# Nanobody variants against Escherichia coli AriR

A lysine stands out beside the helical, largely hydrophobic site that this nanobody is modelled to cover on the Escherichia coli regulatory protein AriR. Nothing here is measured in a laboratory: structures and outcomes alike are computed.

Target sequence: MLEDTTIHNAITDKALSSYFRSSGNLLEEESAVLGQAVTNLMLSGDNVNNKNIILSLIHSLETTNDILKADVIRKTLEIVLRYTADDM

Starting nanobody: QWQLVESGGGLVQAGGSLRLSCTASGFTSSPFLVGWYRQTAGNEREWVAFIAGRGLTIYADSVKGRFTISRDNAKNTVYLQMNSLKPEDTAVYYCAAWDDSDDNADGYWGQGTPVTVSS

Co-folded model of the target and the binder:
Amino acid sequence: MLEDTTIHNAITDKALSSYFRSSGNLLEEESAVLGQAVTNLMLSGDNVNNKNIILSLIHSLETTNDILKADVIRKTLEIVLRYTADDM
Amino acid sequence: QWQLVESGGGLVQAGGSLRLSCTASGFTSSPFLVGWYRQTAGNEREWVAFIAGRGLTIYADSVKGRFTISRDNAKNTVYLQMNSLKPEDTAVYYCAAWDDSDDNADGYWGQGTPVTVSS
């Protein structure tokens, strides 16, 4: 149902979306984490903006007890935080 | 409405320390997110550090081990302790806050506090 094109079209911040699409396989795990966060937002009817993506990623990071998953989530969150200031 | 005021900026020699403060007023809800960003002339703002309402902290690679973000909820204040300062840390530092109970996706921003690190 939620294909890669659908996920990227939902992301309000187009620079963020473009960065992840252009990364190829270098950010494969981080793109999967972002995709799940976007999917969860879409299914709950929330806006897919950087604030809500950040909140979703923070909740995921605070609830995971897997060190390797936490590292991927943290790196994904760092990328989104970098793009959050661009609209200023 | 949220109002954010930064303080603690100034001139310091390389290797020195500064503590920035971000005091918030006008908010009644918890939790909220607070981040520190910095900007040099002619460049985009760069994320520095972030603290979530449950105490999660996260740092940009360029400041890990040197900067610490912390919160004093009794004073509605978030601190950025900056140690081992380098000339490349020179910037105007901004705090930003997001309230997860409102619709403001752009967040609330302070006026900025300038930090100059001399070599």

Numbering is sequential along each chain and follows no antibody scheme. At the start, the binder's CDR3 loop surrounds that lysine, target Lys51, while CDR2 lies across target Ile58, Leu61, Leu77 and Leu81. All replacements are in the binder.

## Round 1

The p.Leu56Ile, p.Trp98Phe, p.Asn104Tyr variant is predicted to bind about as strongly as the starting design, which is retained. Binder residue 56 trades target Ile58 for Glu62, the smaller ring at 98 leaves target Thr84, and Tyr104 settles against target Lys51. Gains and losses may cancel.

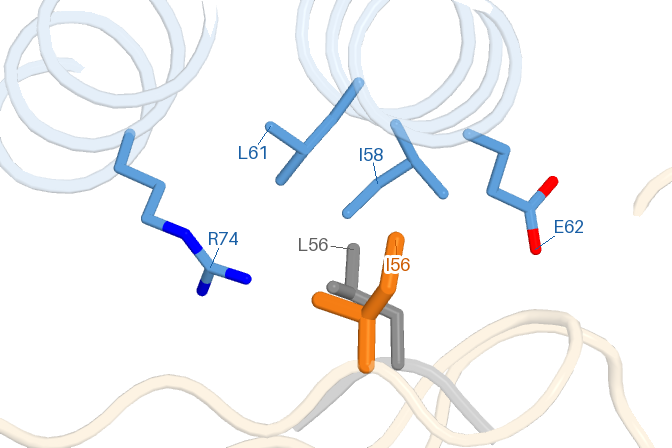
The p.Leu56Ile site, with the old side chain gray, the new one orange, and target Ile58, Leu61, Glu62 and Arg74 blue. Each close-up shows one of several predicted models, with close polar atoms joined by dashes; the text follows the consensus of the predictions, so the two can differ.

## Round 2

With p.Arg54Gly and p.Trp98Phe, modelled binding is about as tight as at the start. Glycine gives up most contact with target Glu62, and binder Phe98 keeps target Thr84 but not Lys51, suggesting that neither lost contact is essential.

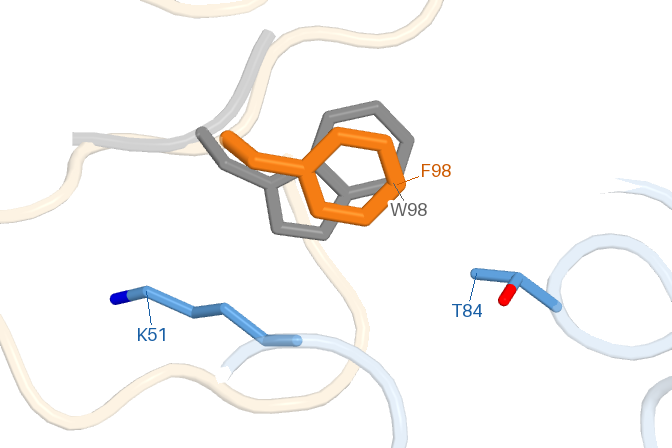
The p.Trp98Phe site with target Lys51 and Thr84.

## Round 3

The predicted interaction of the p.Leu33Ile, p.Asp102Ser variant keeps roughly the starting strength. Binder Ile33 still meets target Leu55. Serine retains the backbone hydrogen bond to target Lys51 but loses the salt bridge, perhaps offset by a new one between binder Arg45 and target Asp87.

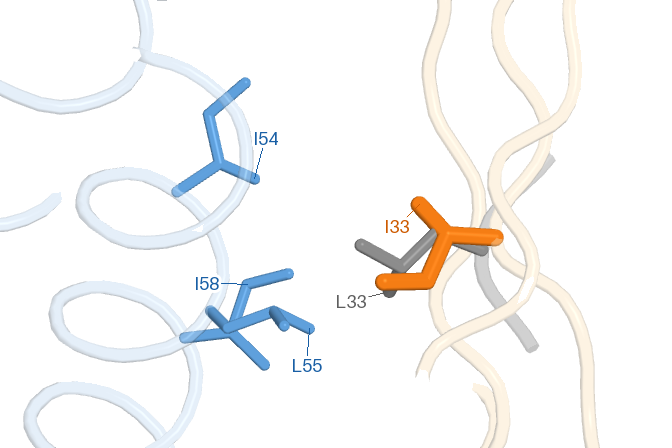
The p.Leu33Ile site with target Ile54, Leu55 and Ile58.

## Round 4

The p.Ile58Phe, p.Asp99Trp, p.Asp100Val variant is modelled as probably a worse binder than the start. The pose changes: binder residue 58 lies on target Leu61 instead of Leu77 and Glu78, residue 99 loses its backbone bond to target Lys51, and residue 100 moves from target Leu55 to Lys51.

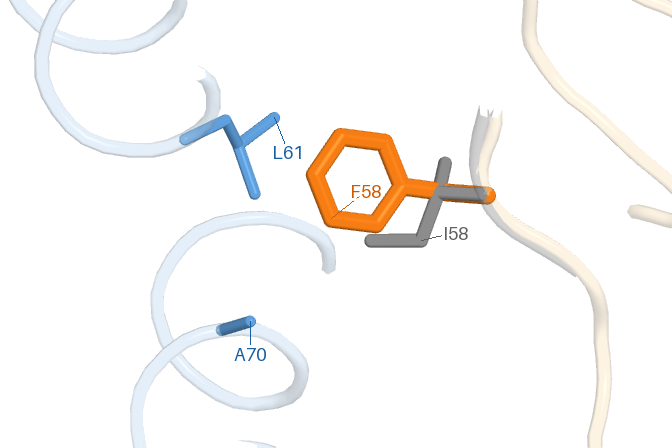
The p.Ile58Phe site with target Leu61 and Ala70, the old binder overlaid on the new pose.

## Round 5

Together, p.Leu56Val, p.Trp98Glu and p.Asp100Trp greatly decrease predicted affinity, and no reliable pose emerges. Placing a charge where tryptophan covers target Lys51 and Thr84 may be costly, but the replacements cannot be separated.

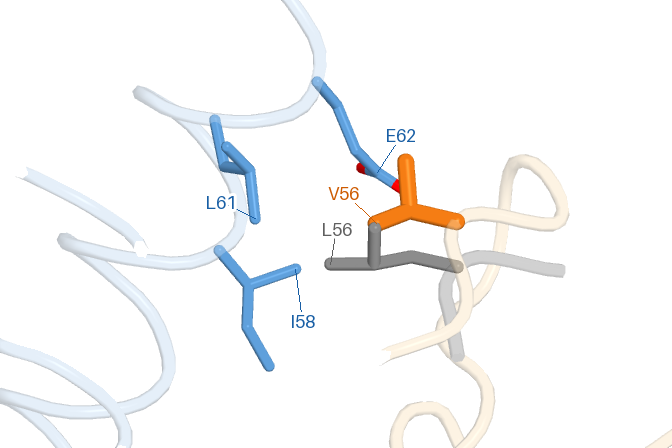
The p.Leu56Val site with target Ile58, Leu61 and Glu62.

## Round 6

The p.Ala105Pro, p.Asp106Gly variant probably binds less strongly than the start, according to the prediction. Proline keeps alanine's contact with target Asn49, and glycine removes a negative charge near target Asp87. These apparently harmless changes do not explain the result.

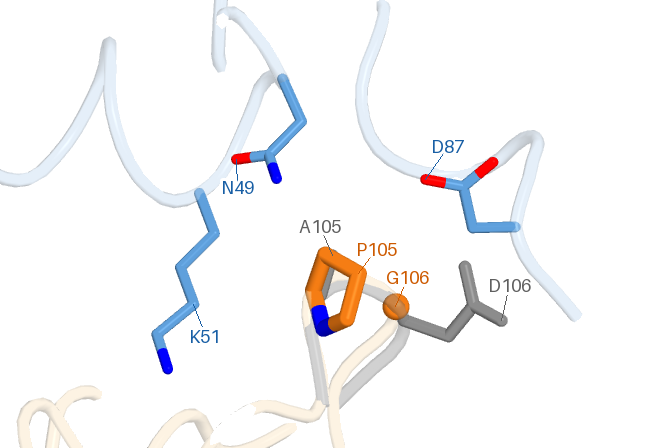
The p.Ala105Pro and p.Asp106Gly sites with target Asn49, Lys51 and Asp87.

## Round 7

With p.Phe50His, p.Leu56Ile and p.Ile58Phe, the nanobody is expected to bind about as tightly as the start. Binder residues 50 and 56 both lose target Ile58, but the new phenylalanine reaches it, along with target Arg74, Leu77, Glu78 and Leu81, possibly compensating.

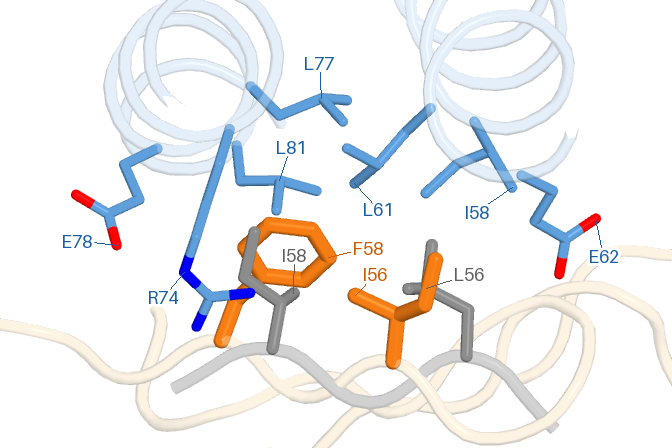
The p.Ile58Phe and p.Leu56Ile sites with target Ile58, Leu61, Arg74, Leu77 and neighbours.

## Round 8

The computed interaction of the p.Ile58Asp, p.Trp98Glu, p.Asp99Glu variant probably loses strength against the start. Binder Asp58 and Glu98 form salt bridges with target Arg74 and Lys51, respectively. However, Asp58 leaves target Leu77 and sits near the like-charged Glu78, while binder residues 99 and 102 lose their bonds to Lys51. The new ion pairs may not repay those losses.

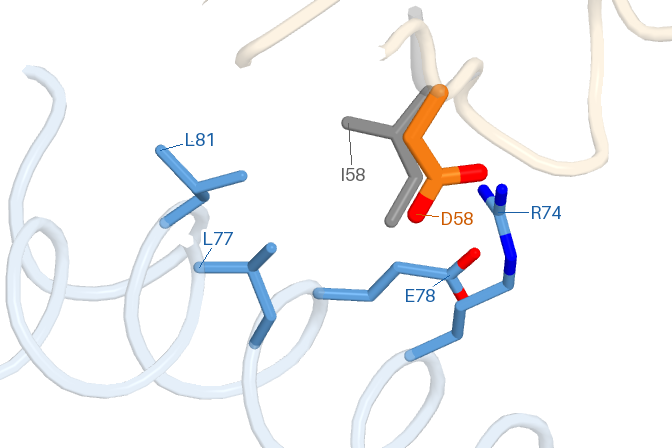
The p.Ile58Asp site with target Arg74, Leu77, Glu78 and Leu81.

## Round 9

In the model, the p.Phe50Trp, p.Tyr59Lys, p.Ala105Thr variant looks like a far worse binder than the start. Its placement is uncertain. Tryptophan might crowd the space that binder Phe50 fills against target Ile58 and Leu81, though no contacts are available to confirm this.

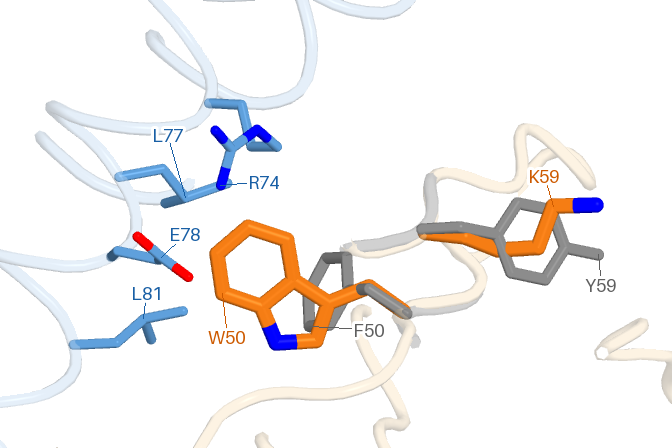
The p.Phe50Trp and p.Tyr59Lys sites with target Arg74, Leu77, Glu78 and Leu81, the old binder overlaid on the new pose.

## Round 10

Together, p.Trp98Phe and p.Ala105Pro increase predicted affinity, giving the best design so far. Both positions keep their partners, and new hydrogen bonds join the binder's Asn104 backbone to target Lys51 and binder Arg45 to the target's Ala85 backbone. Proline may stiffen CDR3 around the smaller ring, although neither replacement brings a gain in its earlier combinations.

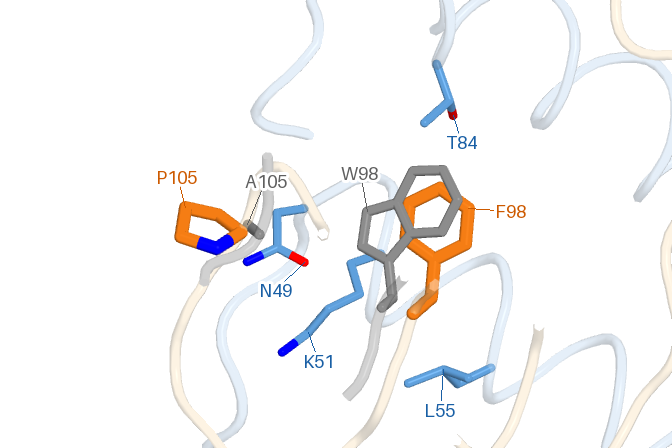
The p.Trp98Phe and p.Ala105Pro sites with target Asn49, Lys51, Leu55 and Thr84.

## Round 11

The p.Phe32Met, p.Asp99Tyr, p.Asn104Asp variant is predicted to bind about as strongly as the round 10 design, which is retained. Methionine keeps target Leu55 but not Ile58, and binder residues 99 and 104 lose their backbone bonds to target Lys51. A hydrogen bond from binder Tyr37 to the target's Thr84 backbone may compensate.

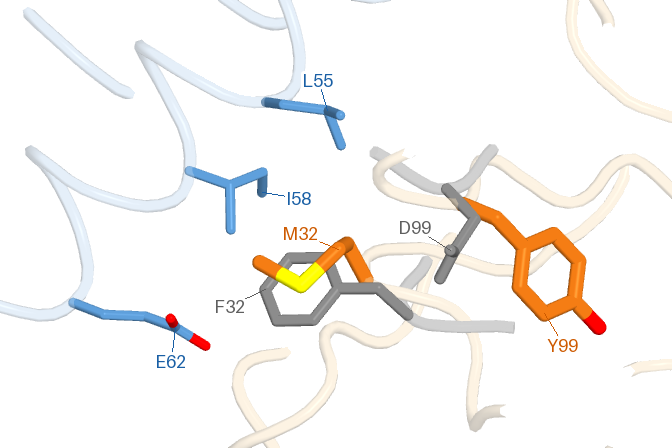
The p.Phe32Met and p.Asp99Tyr sites with target Leu55, Ile58 and Glu62.

## Round 12

With p.Ile58Trp, p.Asp99Gln and p.Asp103Glu, modelled binding is far less tight than in the best design so far. Tryptophan extends beyond target Leu77 to Ile58, Leu61 and Arg74, binder Gln99 keeps the backbone bond, and binder Glu103 makes no lasting contact. The bulky ring may displace its neighbours, since binder Leu33 loses target Ile58.

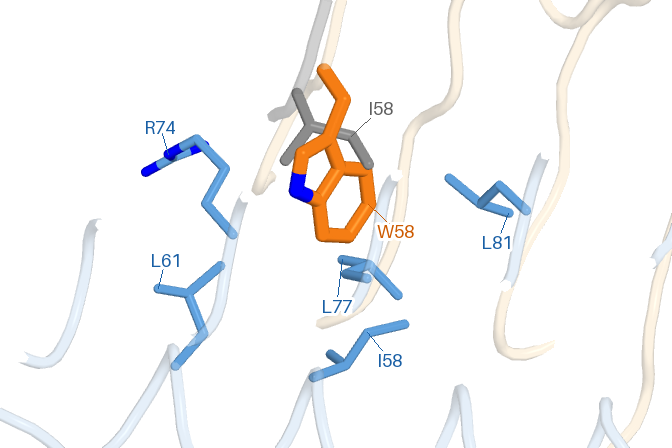
The p.Ile58Trp site with target Ile58, Leu61, Arg74, Leu77 and Leu81.

## Round 13

The predicted interaction of the p.Asp103Gln, p.Asp106Asn variant loses strength against the best design so far. Both positions are peripheral, and removing a like charge near target Asp87 would ordinarily help. The cost may be indirect: binder Leu33 and Leu56 lose target Ile58 and Glu62, respectively.

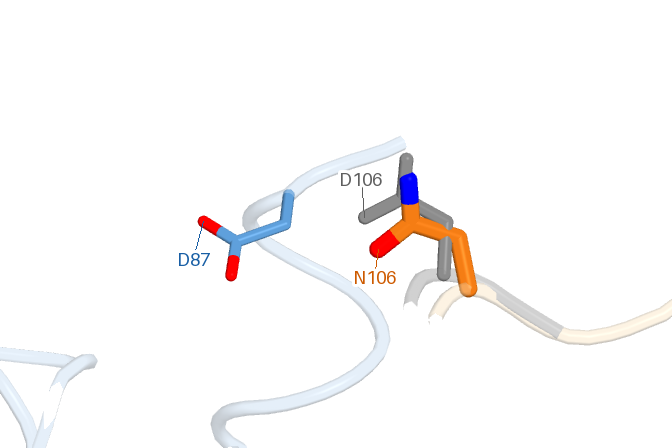
The p.Asp106Asn site with target Asp87.

## Round 14

In the model, the p.Arg54Gly, p.Ile58Leu, p.Pro105Ala variant looks like a far worse binder than the best design so far. Glycine nearly abandons target Glu62, leucine adds target Arg74 and Glu78, and alanine keeps target Asn49. Greater loop flexibility could contribute, but no single cause is isolated.

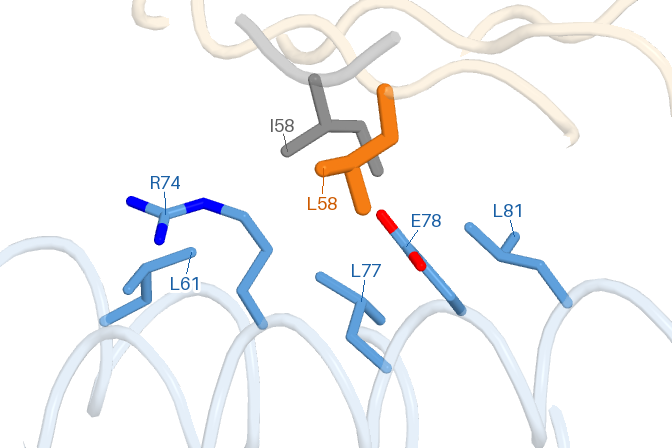
The p.Ile58Leu site with target Leu61, Arg74, Leu77, Glu78 and Leu81.

## Round 15

Together, p.Ser29Phe, p.Ile58Leu and p.Asn104Tyr sharply decrease predicted affinity. Binder residue 29 stays off the interface and leucine keeps target Leu77, but residue 104 loses its backbone bond to target Lys51. Binder Phe32 also leaves target Ile58. These shifts hardly explain so large a drop.

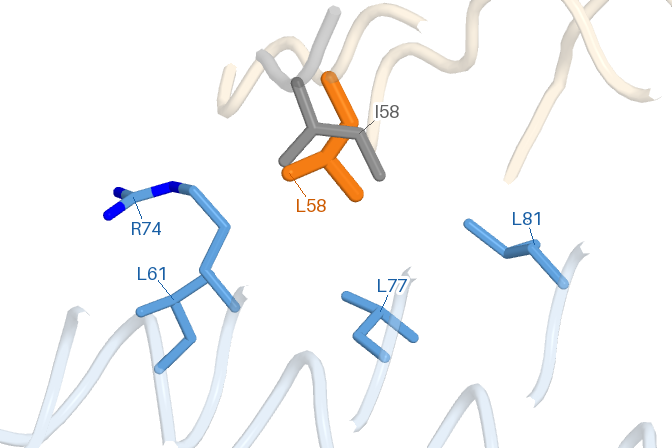
The p.Ile58Leu site with target Leu61, Arg74, Leu77 and Leu81.

## Round 16

The p.Val34Met, p.Leu56Ile, p.Asp99Ser variant is predicted to bind more strongly than the round 10 design and is carried forward. Binder Ile56 keeps target Leu61 and Glu62 but leaves target Ile58, which binder Ala52 now meets. Serine loses the backbone bond to target Lys51. Binder Met34 has no stable target contact but might reshape CDR1, where Phe32 gains target Lys51 and Ile54.

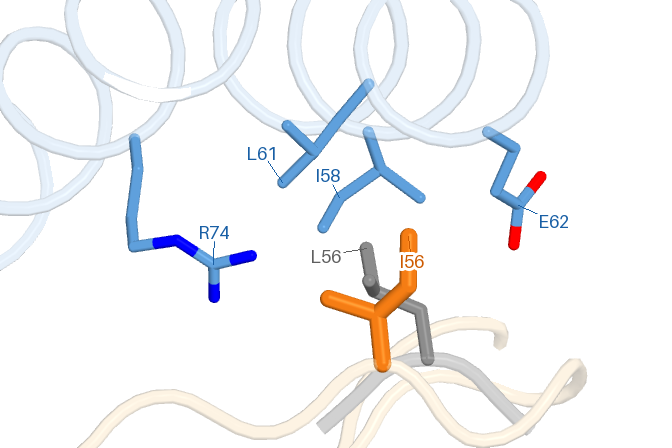
The p.Leu56Ile site with target Ile58, Leu61, Glu62 and Arg74.

## Round 17

With p.Gly53Arg, p.Asn104Tyr and p.Asp106Gly, modelled binding is tighter than in the round 16 design, and all three are kept. Arginine makes no lasting contact, while glycine removes a like charge near target Asp87. Target Lys51 gains hydrogen bonds from the backbones of binder Ser99 and Tyr104 and a salt bridge from binder Asp102, suggesting a better-seated CDR3.

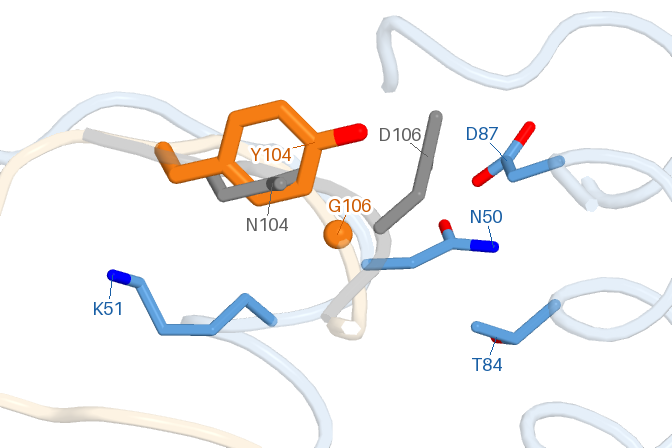
The p.Asp106Gly and p.Asn104Tyr sites with target Asn50, Lys51, Thr84 and Asp87.

## Round 18

The computed interaction of the p.Ile58Leu, p.Ser99Asp, p.Pro105Ala variant roughly keeps the strength of the round 17 design, which is retained. Contacts with target Leu77 and Asn49 persist, as do the bonds to target Lys51, plausibly because these bonds use the binder's backbone.

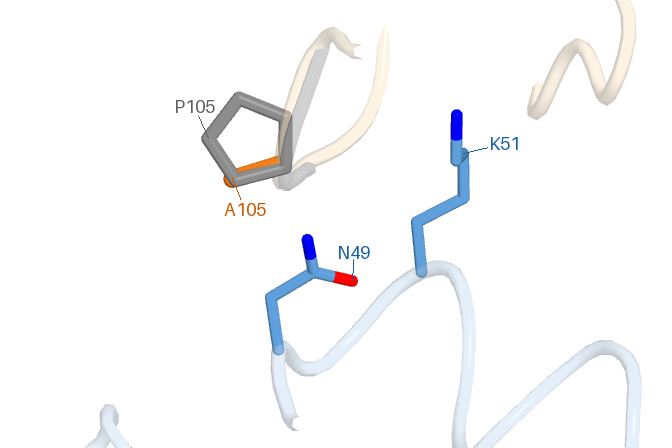
The p.Pro105Ala site with target Asn49 and Lys51.

## The best design and what the target wants

The round 17 design ranks highest, with predicted binding far better than at the start. It carries p.Val34Met, p.Gly53Arg, p.Leu56Ile, p.Trp98Phe, p.Asp99Ser, p.Asn104Tyr, p.Ala105Pro and p.Asp106Gly, and its interface is modelled with confidence.

Final nanobody: QWQLVESGGGLVQAGGSLRLSCTASGFTSSPFLMGWYRQTAGNEREWVAFIARRGITIYADSVKGRFTISRDNAKNTVYLQMNSLKPEDTAVYYCAAFSDSDDYPGGYWGQGTPVTVSS

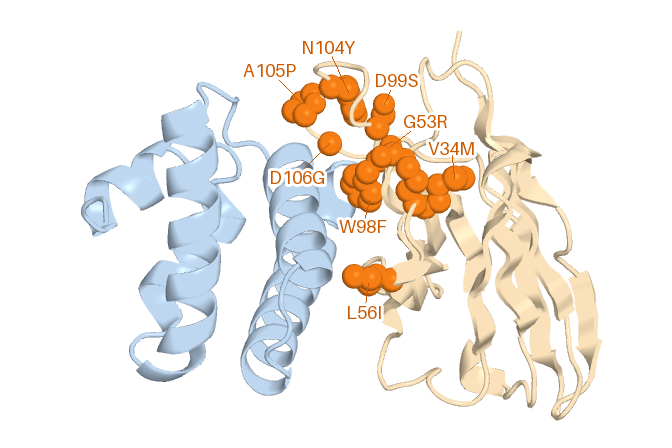
The final complex, target pale blue and binder pale orange, with side chains that differ from the start as orange spheres.

The predictions favor a CDR3 that holds target Lys51 through the backbones of binder residues 99, 102, 104 and 105, with a salt bridge from Asp102. Loop shape seems to matter more than any one side chain. Binder Phe98 and Pro105 are favored together, although alanine at 105 is tolerated in one later combination.

They also favor hydrophobic cover for the helices: binder Phe32 on target Ile54 and Leu55, Ala52 on target Ile58, Ile56 on target Leu61, and binder Ile58 on target Leu77. The binder's aromatic Tyr37, Trp47, Phe50 and Phe98 gather around target Leu81.

Replacements to avoid include glutamate at binder position 98, aspartate or tryptophan at 58, and tryptophan at 50. Each appears only in variants predicted to be probably or far worse, though always alongside other replacements. Extra bulk or an added salt bridge does not guarantee a predicted gain on this surface.